# Side-chain swaps in a minibinder against Pam3 plug gp18

The target was the cyanophage baseplate Pam3 plug gp18 domain-containing protein from Acetobacter.

Target sequence: MSTSSSSSGGTADLVMIPLASTAAQMLRVTLSGQSIQIAVRQRSTGLYADFWLANTRLLSGVLCQDRTWLVRDEAIGLPGDFTFADTQGTQDPTYDGLGSRYLLLYRAGWT

Starting binder sequence: SDVLKSIRIEKDGKTYLAYAYKIDVNGVIIYVFVIKLEDEPDKSVFVKGKFGSTEEEAIEAFKEVKKEQLGVEVENEDLQ

Predicted complex (target, then binder):
Amino acid sequence: MSTSSSSSGGTADLVMIPLASTAAQMLRVTLSGQSIQIAVRQRSTGLYADFWLANTRLLSGVLCQDRTWLVRDEAIGLPGDFTFADTQGTQDPTYDGLGSRYLLLYRAGWT
Amino acid sequence: SDVLKSIRIEKDGKTYLAYAYKIDVNGVIIYVFVIKLEDEPDKSVFVKGKFGSTEEEAIEAFKEVKKEQLGVEVENEDLQ
């Protein structure tokens, strides 16, 4: 799935990962030169994410919360971290606003 | 409040809403620039993010985003 946003400006420190507004999806993106698979799944208790590096599942069942890092631990093996951001408030993401209201953002590297 | 700047822009028969957000993600300050159509507030026309900047640098970057995307020079803040 290609992103609708343009690859903008030479100061982009974050990568916006395009998502569909659907209850379950899986996508593959190249981040930090590596193939990352991301699954996003709406459950009754919230939106949950799984992450693979190439075809190796490294993290599963992470509750997606607004302005909260999802990976948080470099030892997990992903090349950076992810967060959701609500552009209309501070609500945790739900499937019907993915891709526009609720943005998935990637920050490369660990500090 | 997360919104640093907001502006309503009319162009080519469409109304755009442009926002600059300052958000704190567990101790990391991130600036996010969003442009939306007024008629489709749940969809973004453009999104860009950055971190490691001062608020002043972010406001200048927002002016460039608006100019690049919509051709609008932002003279002063248009706060609500």

None of these binders was made or assayed, so every structure and binding effect here is computed rather than measured.

## Variant 1: F46→S

Predicted affinity was compromised by F46→S. The binder's F46, on strand 4, had made no persistent contact with the target, yet with serine there the binder could not be placed with confidence. Lost contacts therefore did not explain the result. The ring may have supported the binder's own fold, a job that a small polar side chain would do poorly.

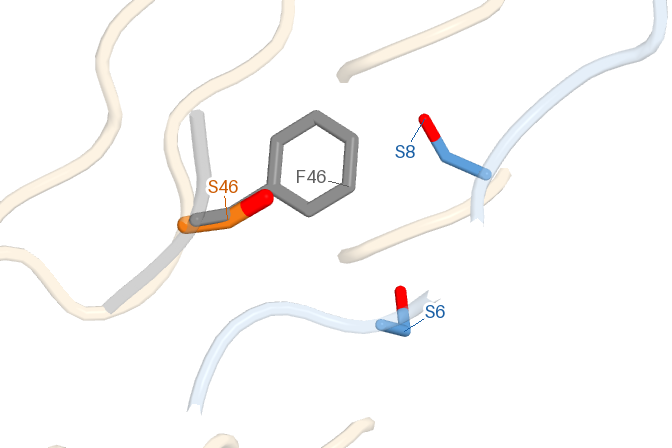
F46→S laid onto the earlier design's pose, with the old side chain gray, the new one orange and target S6 and S8 blue. Here and below, any dashes link polar atoms that lie close in one sampled model; the text follows the consensus of the predictions, so the two can differ.

## Variant 2: Y21→T

Following Y21→T, the modelled complex was less stable than that of the starting design. On binder strand 2, Y21 had rested against target T87 and hydrogen-bonded to its backbone. The threonine variant had no reliable binding mode. Threonine has a hydroxyl and suits a strand, but it is much shorter than tyrosine and probably could not span the gap to T87.

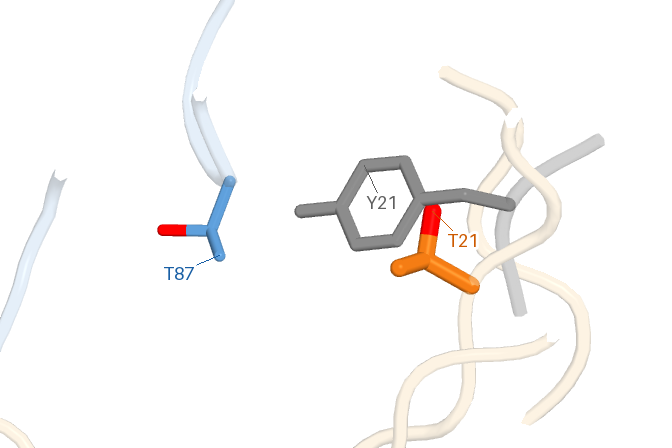
Y21→T beside target T87.

## Variant 3: V25→Q

Swapped into the starting design, V25→Q impaired predicted binding. V25, also on binder strand 2, had nestled among target R67, T68, W69 and T83, while its backbone hydrogen-bonded to W69. With glutamine, the binder's placement became uncertain. A longer side chain ending in an amide was plausibly a poor match for a niche that had held a compact hydrophobic group.

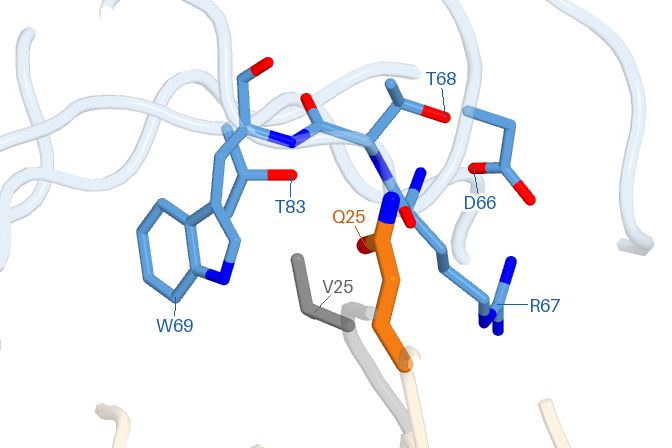
V25→Q laid onto the earlier design's pose, with target D66, R67, T68, W69 and T83.

## Variant 4: V25→P

Computed affinity fell with V25→P. Valine's fit against target R67, T68, W69 and T83 gave way to a complex with no well-defined arrangement. Proline is nonpolar and close to valine in size, but it lacks a backbone NH and restricts the main chain, so it may have distorted binder strand 2 where it met the target.

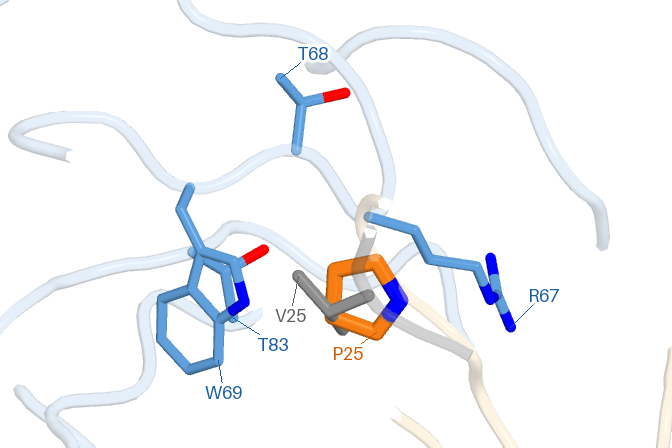
V25→P among target R67, T68, W69 and T83.

## Variant 5: V25→A

After V25→A, the complex was predicted to be less stable. Alanine retained an ordinary backbone but lacked the methyl branches that valine had presented to the niche around target W69, and no convincing docked structure emerged. The likely lesson was that being nonpolar was not enough here, because the side chain also had to fill the space.

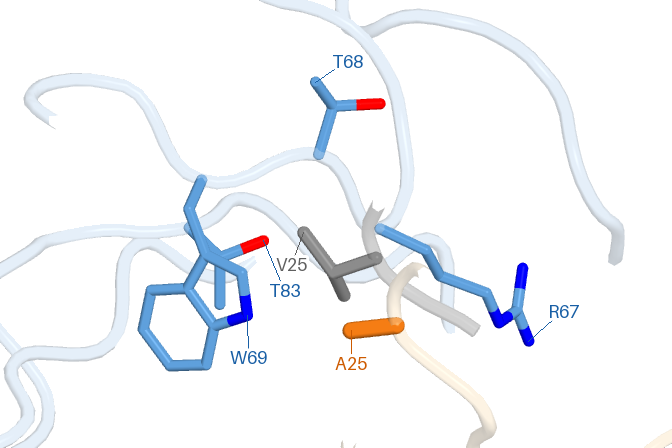
V25→A facing target R67, T68, W69 and T83.

## Variant 6: V25→M

Introduced into the starting design, V25→M weakened modelled binding. Methionine offered more hydrophobic bulk to target R67, T68, W69 and T83, but the complex was too uncertain for its contacts to be read. With smaller and larger side chains both faring worse, valine's short, branched shape seemed to matter, perhaps along with its preference for strands. The starting sequence remained the best design so far.

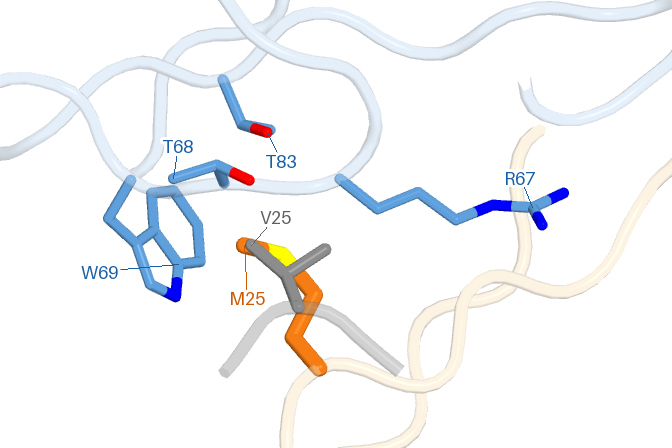
V25→M with target R67, T68, W69 and T83.

## Variant 7: N26→E

Predicted affinity improved with N26→E. In the binder loop after strand 2, asparagine had simply leaned on target W69. Glutamate lay against both T68 and W69, hydrogen-bonded to the W69 backbone and formed a salt bridge with target R72. Its extra length and negative charge probably suited this arginine-bearing loop, outweighing the loss of a hydrogen bond from binder S44 to the backbone of target S100. The swap was carried forward.

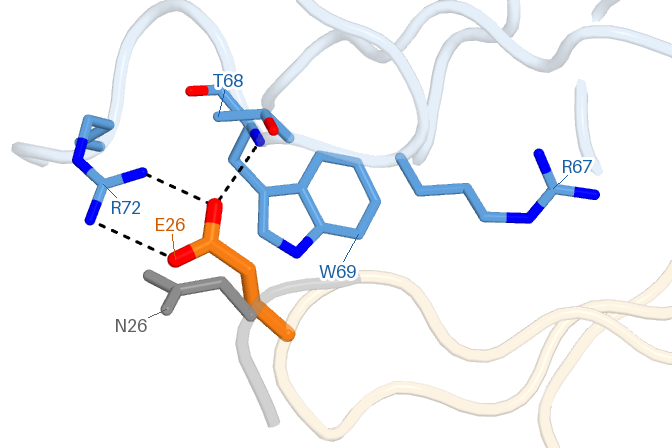
N26→E alongside target R67, T68, W69 and R72.

## Variant 8: E26→V

Following E26→V, the computed complex was far less stable than that of the best design so far, and the binder had no dependable position on the target. A valine side chain could supply neither the salt bridge to target R72 nor the hydrogen bond to the W69 backbone. This loop position appeared to need reach and polarity, in contrast to its neighbour V25. Glutamate stayed.

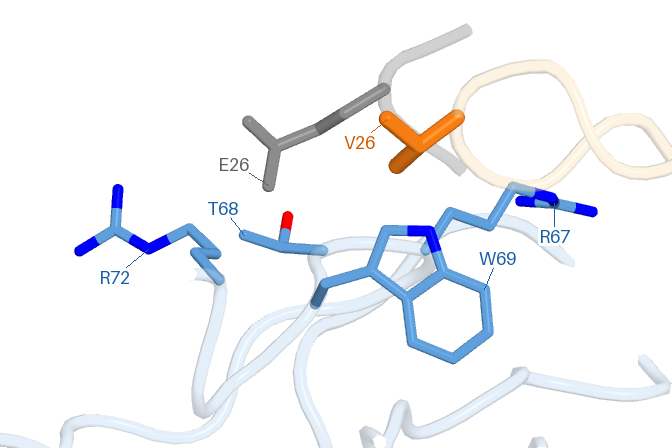
E26→V near target R67, T68, W69 and R72.

## Variant 9: Y21→Q

Swapped into the best design so far, Y21→Q left predicted binding about the same. Glutamine reproduced tyrosine's packing against target T87 and its hydrogen bond to that residue's backbone, and binder V34 also came into contact with T87. Set beside the threonine result, obtained on an earlier background, this suggested that a polar group with enough reach mattered more than an aromatic ring. Y21 was retained.

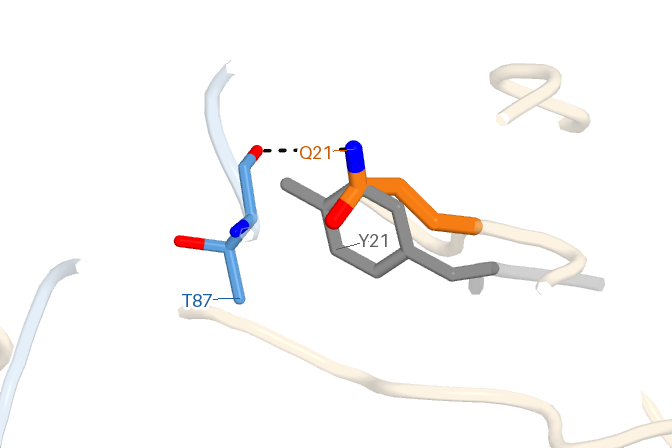
Y21→Q next to target T87.

## Variant 10: S44→P

Modelled affinity rose sharply with S44→P. Serine, in the binder loop before strand 4, had only grazed target S100 since losing its hydrogen bond, whereas proline settled against that residue. Binder K48 also gained contact with target D13. Proline may have both supplied a packing surface and stiffened the approach to strand 4, which would help account for so large an effect. This became the best design so far.

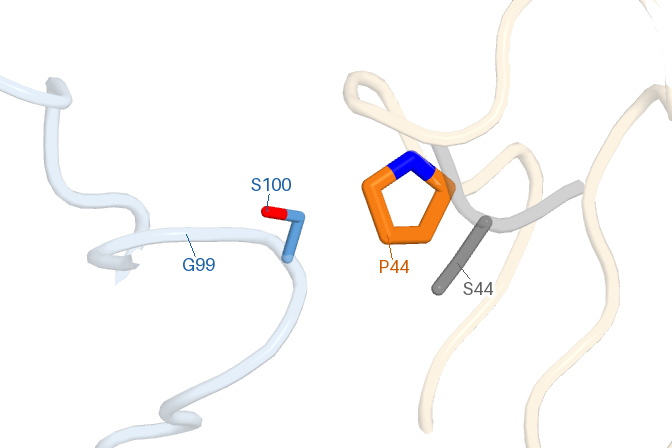
S44→P opposite target G99 and S100.

## Variant 11: F51→M

After F51→M, the predicted complex was more stable. At this position on binder strand 4, both residues made a main-chain hydrogen bond with the backbone of target A12, and both lay against A12, L14 and R107. The unchanged partners left the gain unexplained, although a flexible methionine might fit that surface more comfortably than a rigid ring. M51 was kept along with E26 and P44.

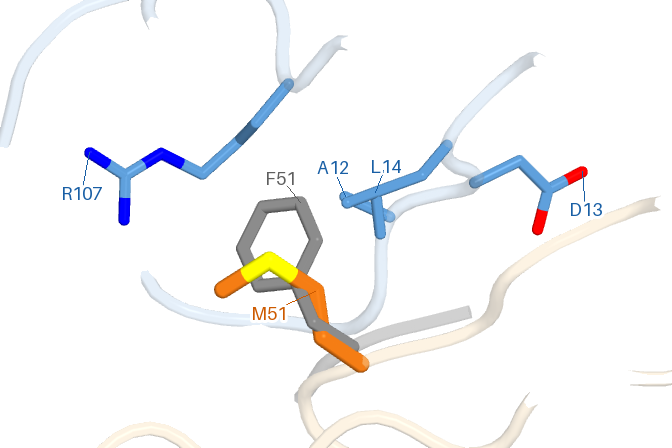
F51→M with target A12, D13, L14 and R107.

## Variant 12: S53→I

Added to the best design so far, S53→I made little difference to computed binding. In the binder loop after strand 4, serine had scarcely reached target T11, while isoleucine packed against it. Binder K50 also gained a salt bridge with target D13. These contacts may have been too exposed to solvent to contribute much, and the swap was not adopted from this variant.

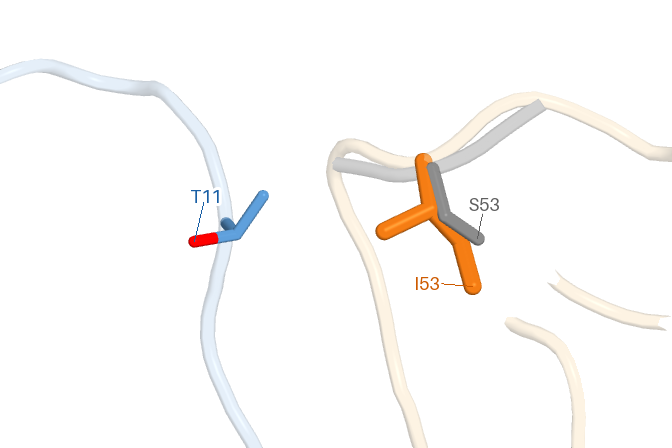
S53→I beside target T11.

## Variant 13: V28→Q

Predicted affinity was essentially unaltered by V28→Q. On binder strand 3, glutamine preserved valine's contact with target W69 and added a hydrogen bond to target R107. Meanwhile, the backbone of binder V25 lost its hydrogen bond to W69. The gain and the loss may have cancelled, and the best design so far kept V28.

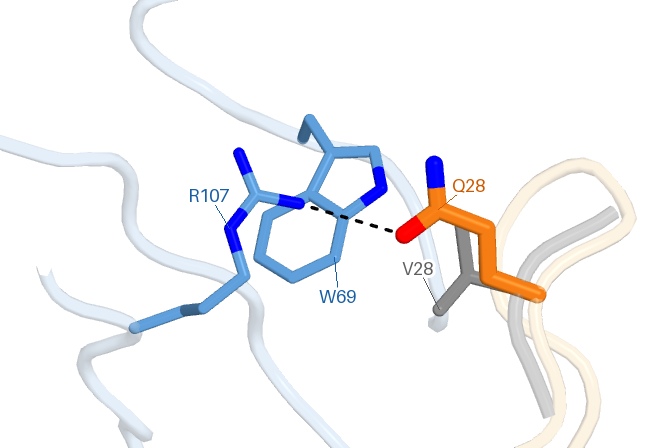
V28→Q with target W69 and R107.

## Variant 14: V25→M with E26, P44 and M51

Following V25→M on this newer background, the modelled complex was again less stable, but this time its contacts could be read. Methionine touched the same target residues as valine, namely R67, T68, W69 and T83, without the backbone hydrogen bond to W69. Next door, binder E26 lost its packing against T68 and W69 and its hydrogen bond to the W69 backbone.

The longer side chain seemed to have levered the binder loop away from the target. A new salt bridge from binder K50 to target D13 and contact between binder M51 and target W69 did not compensate, so V25 stayed.

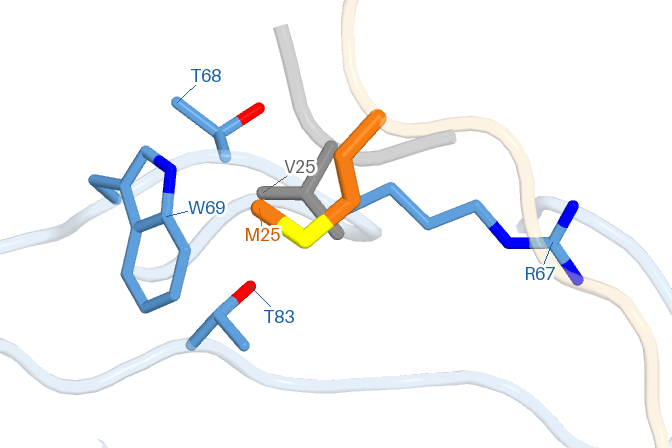
V25→M on the newer background, among target R67, T68, W69 and T83.

## Variant 15: E75→S

Placed in the best design so far, E75→S did not appreciably alter expected binding. Neither glutamate nor serine at this binder loop position made a lasting contact with the target. The charge apparently mattered little to the interface, and the swap was set aside.

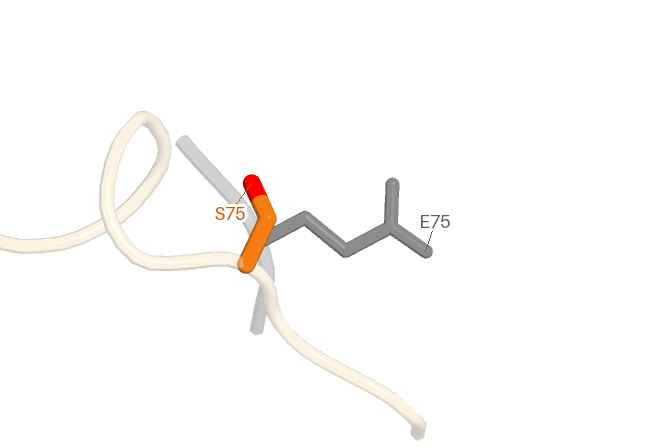
E75→S, with no target residue close enough to be drawn.

## Variant 16: D42→Q

Computed affinity stayed about level with D42→Q. In the best design so far, this binder loop residue only brushed target G99 and S100, and glutamine did the same. Removing the charge and lengthening the side chain created no new interaction, which probably explained the indifference. D42 was retained.

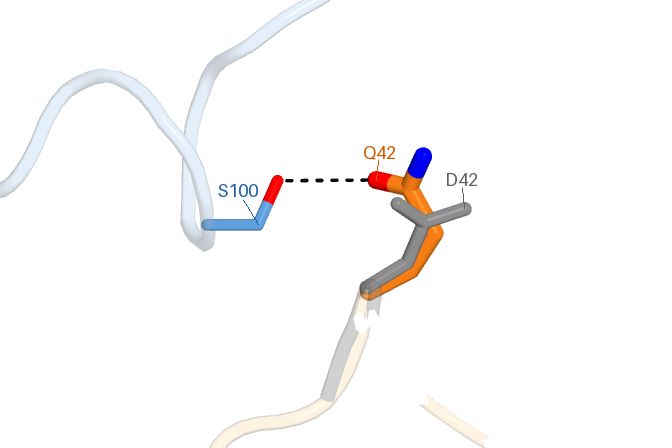
D42→Q near target S100.

## Variant 17: V28→Q, S53→I and K66→I

Following V28→Q, S53→I and K66→I together, the complex was predicted to be more stable. On binder strand 3, Q28 hydrogen-bonded to target W69 in place of valine's packing. In the loop after strand 4, I53 rested against target T11, which serine had hardly touched. Position 66, on binder helix 1, made no consistent target contact as either lysine or isoleucine. Elsewhere, binder K50 gained a salt bridge with target D13, and binder V25 lost its backbone hydrogen bond to W69.

V28→Q and S53→I had each been about neutral alone, and K66→I was never tried separately, so the gain could not be assigned to any one swap. All three were kept.

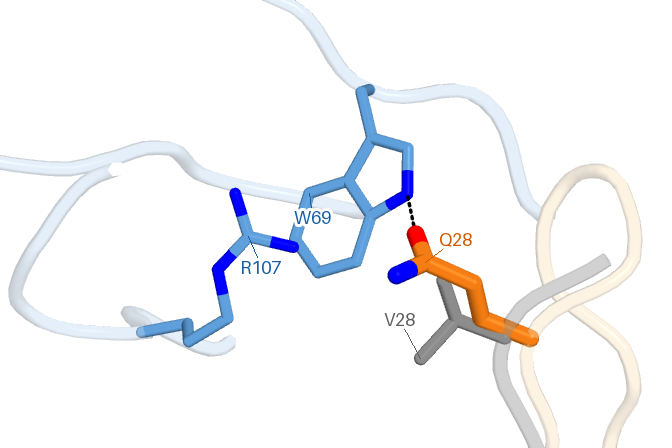
V28→Q in the combined variant, with target W69 and R107.

## The design with N26→E, V28→Q, S44→P, F51→M, S53→I and K66→I

Variant 17 was the best overall. Its predicted binding was far better than that of the starting design, and its interface was modelled with confidence.

Final binder sequence: SDVLKSIRIEKDGKTYLAYAYKIDVEGQIIYVFVIKLEDEPDKPVFVKGKMGITEEEAIEAFKEVIKEQLGVEVENEDLQ

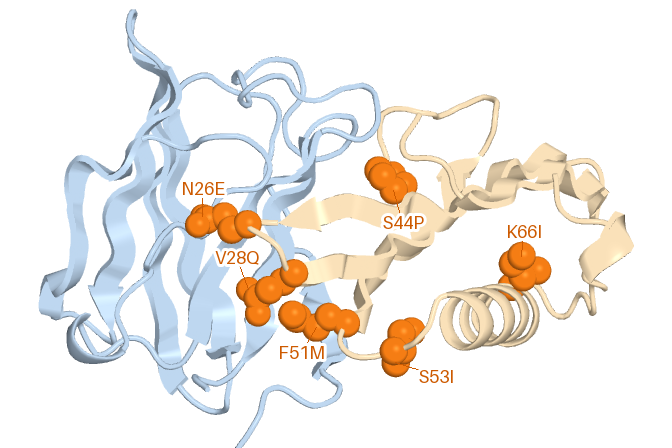
The whole final complex, with the target pale blue, the binder pale orange and side chains that differ from the start as orange spheres.

## What this target wants from a binder

The predictions favored a close fit around the target loop bearing R67, T68, W69 and R72. Binder position 25 did best as a compact, branched valine, and position 26 as a glutamate able to reach both the W69 backbone and R72. Around them, binder D2 and I23 engaged target R67, and binder I30 lay against target L14 and W69, although these were never varied. Position 28 accepted valine or glutamine.

Along target A12 to M16, the favored design paired strand 4 with the target backbone through binder G49 and M51. Methionine was preferred to phenylalanine at 51, binder V47 supplied hydrophobic contact with target M16 and L103, and binder K48 and K50 met the charge of target D13. Toward target S100, proline was strongly preferred to serine at binder position 44. Target T87 was served about equally by tyrosine or glutamine at position 21, both long and able to hydrogen-bond.

The predictions argued against glutamine, proline, alanine or methionine at binder position 25, valine at 26 and threonine at 21. They also disfavored serine in place of F46, even though that residue had no persistent target contact. Extra contacts alone did not guarantee better predicted binding, least of all when they came at the expense of the fit of binder V25 and E26.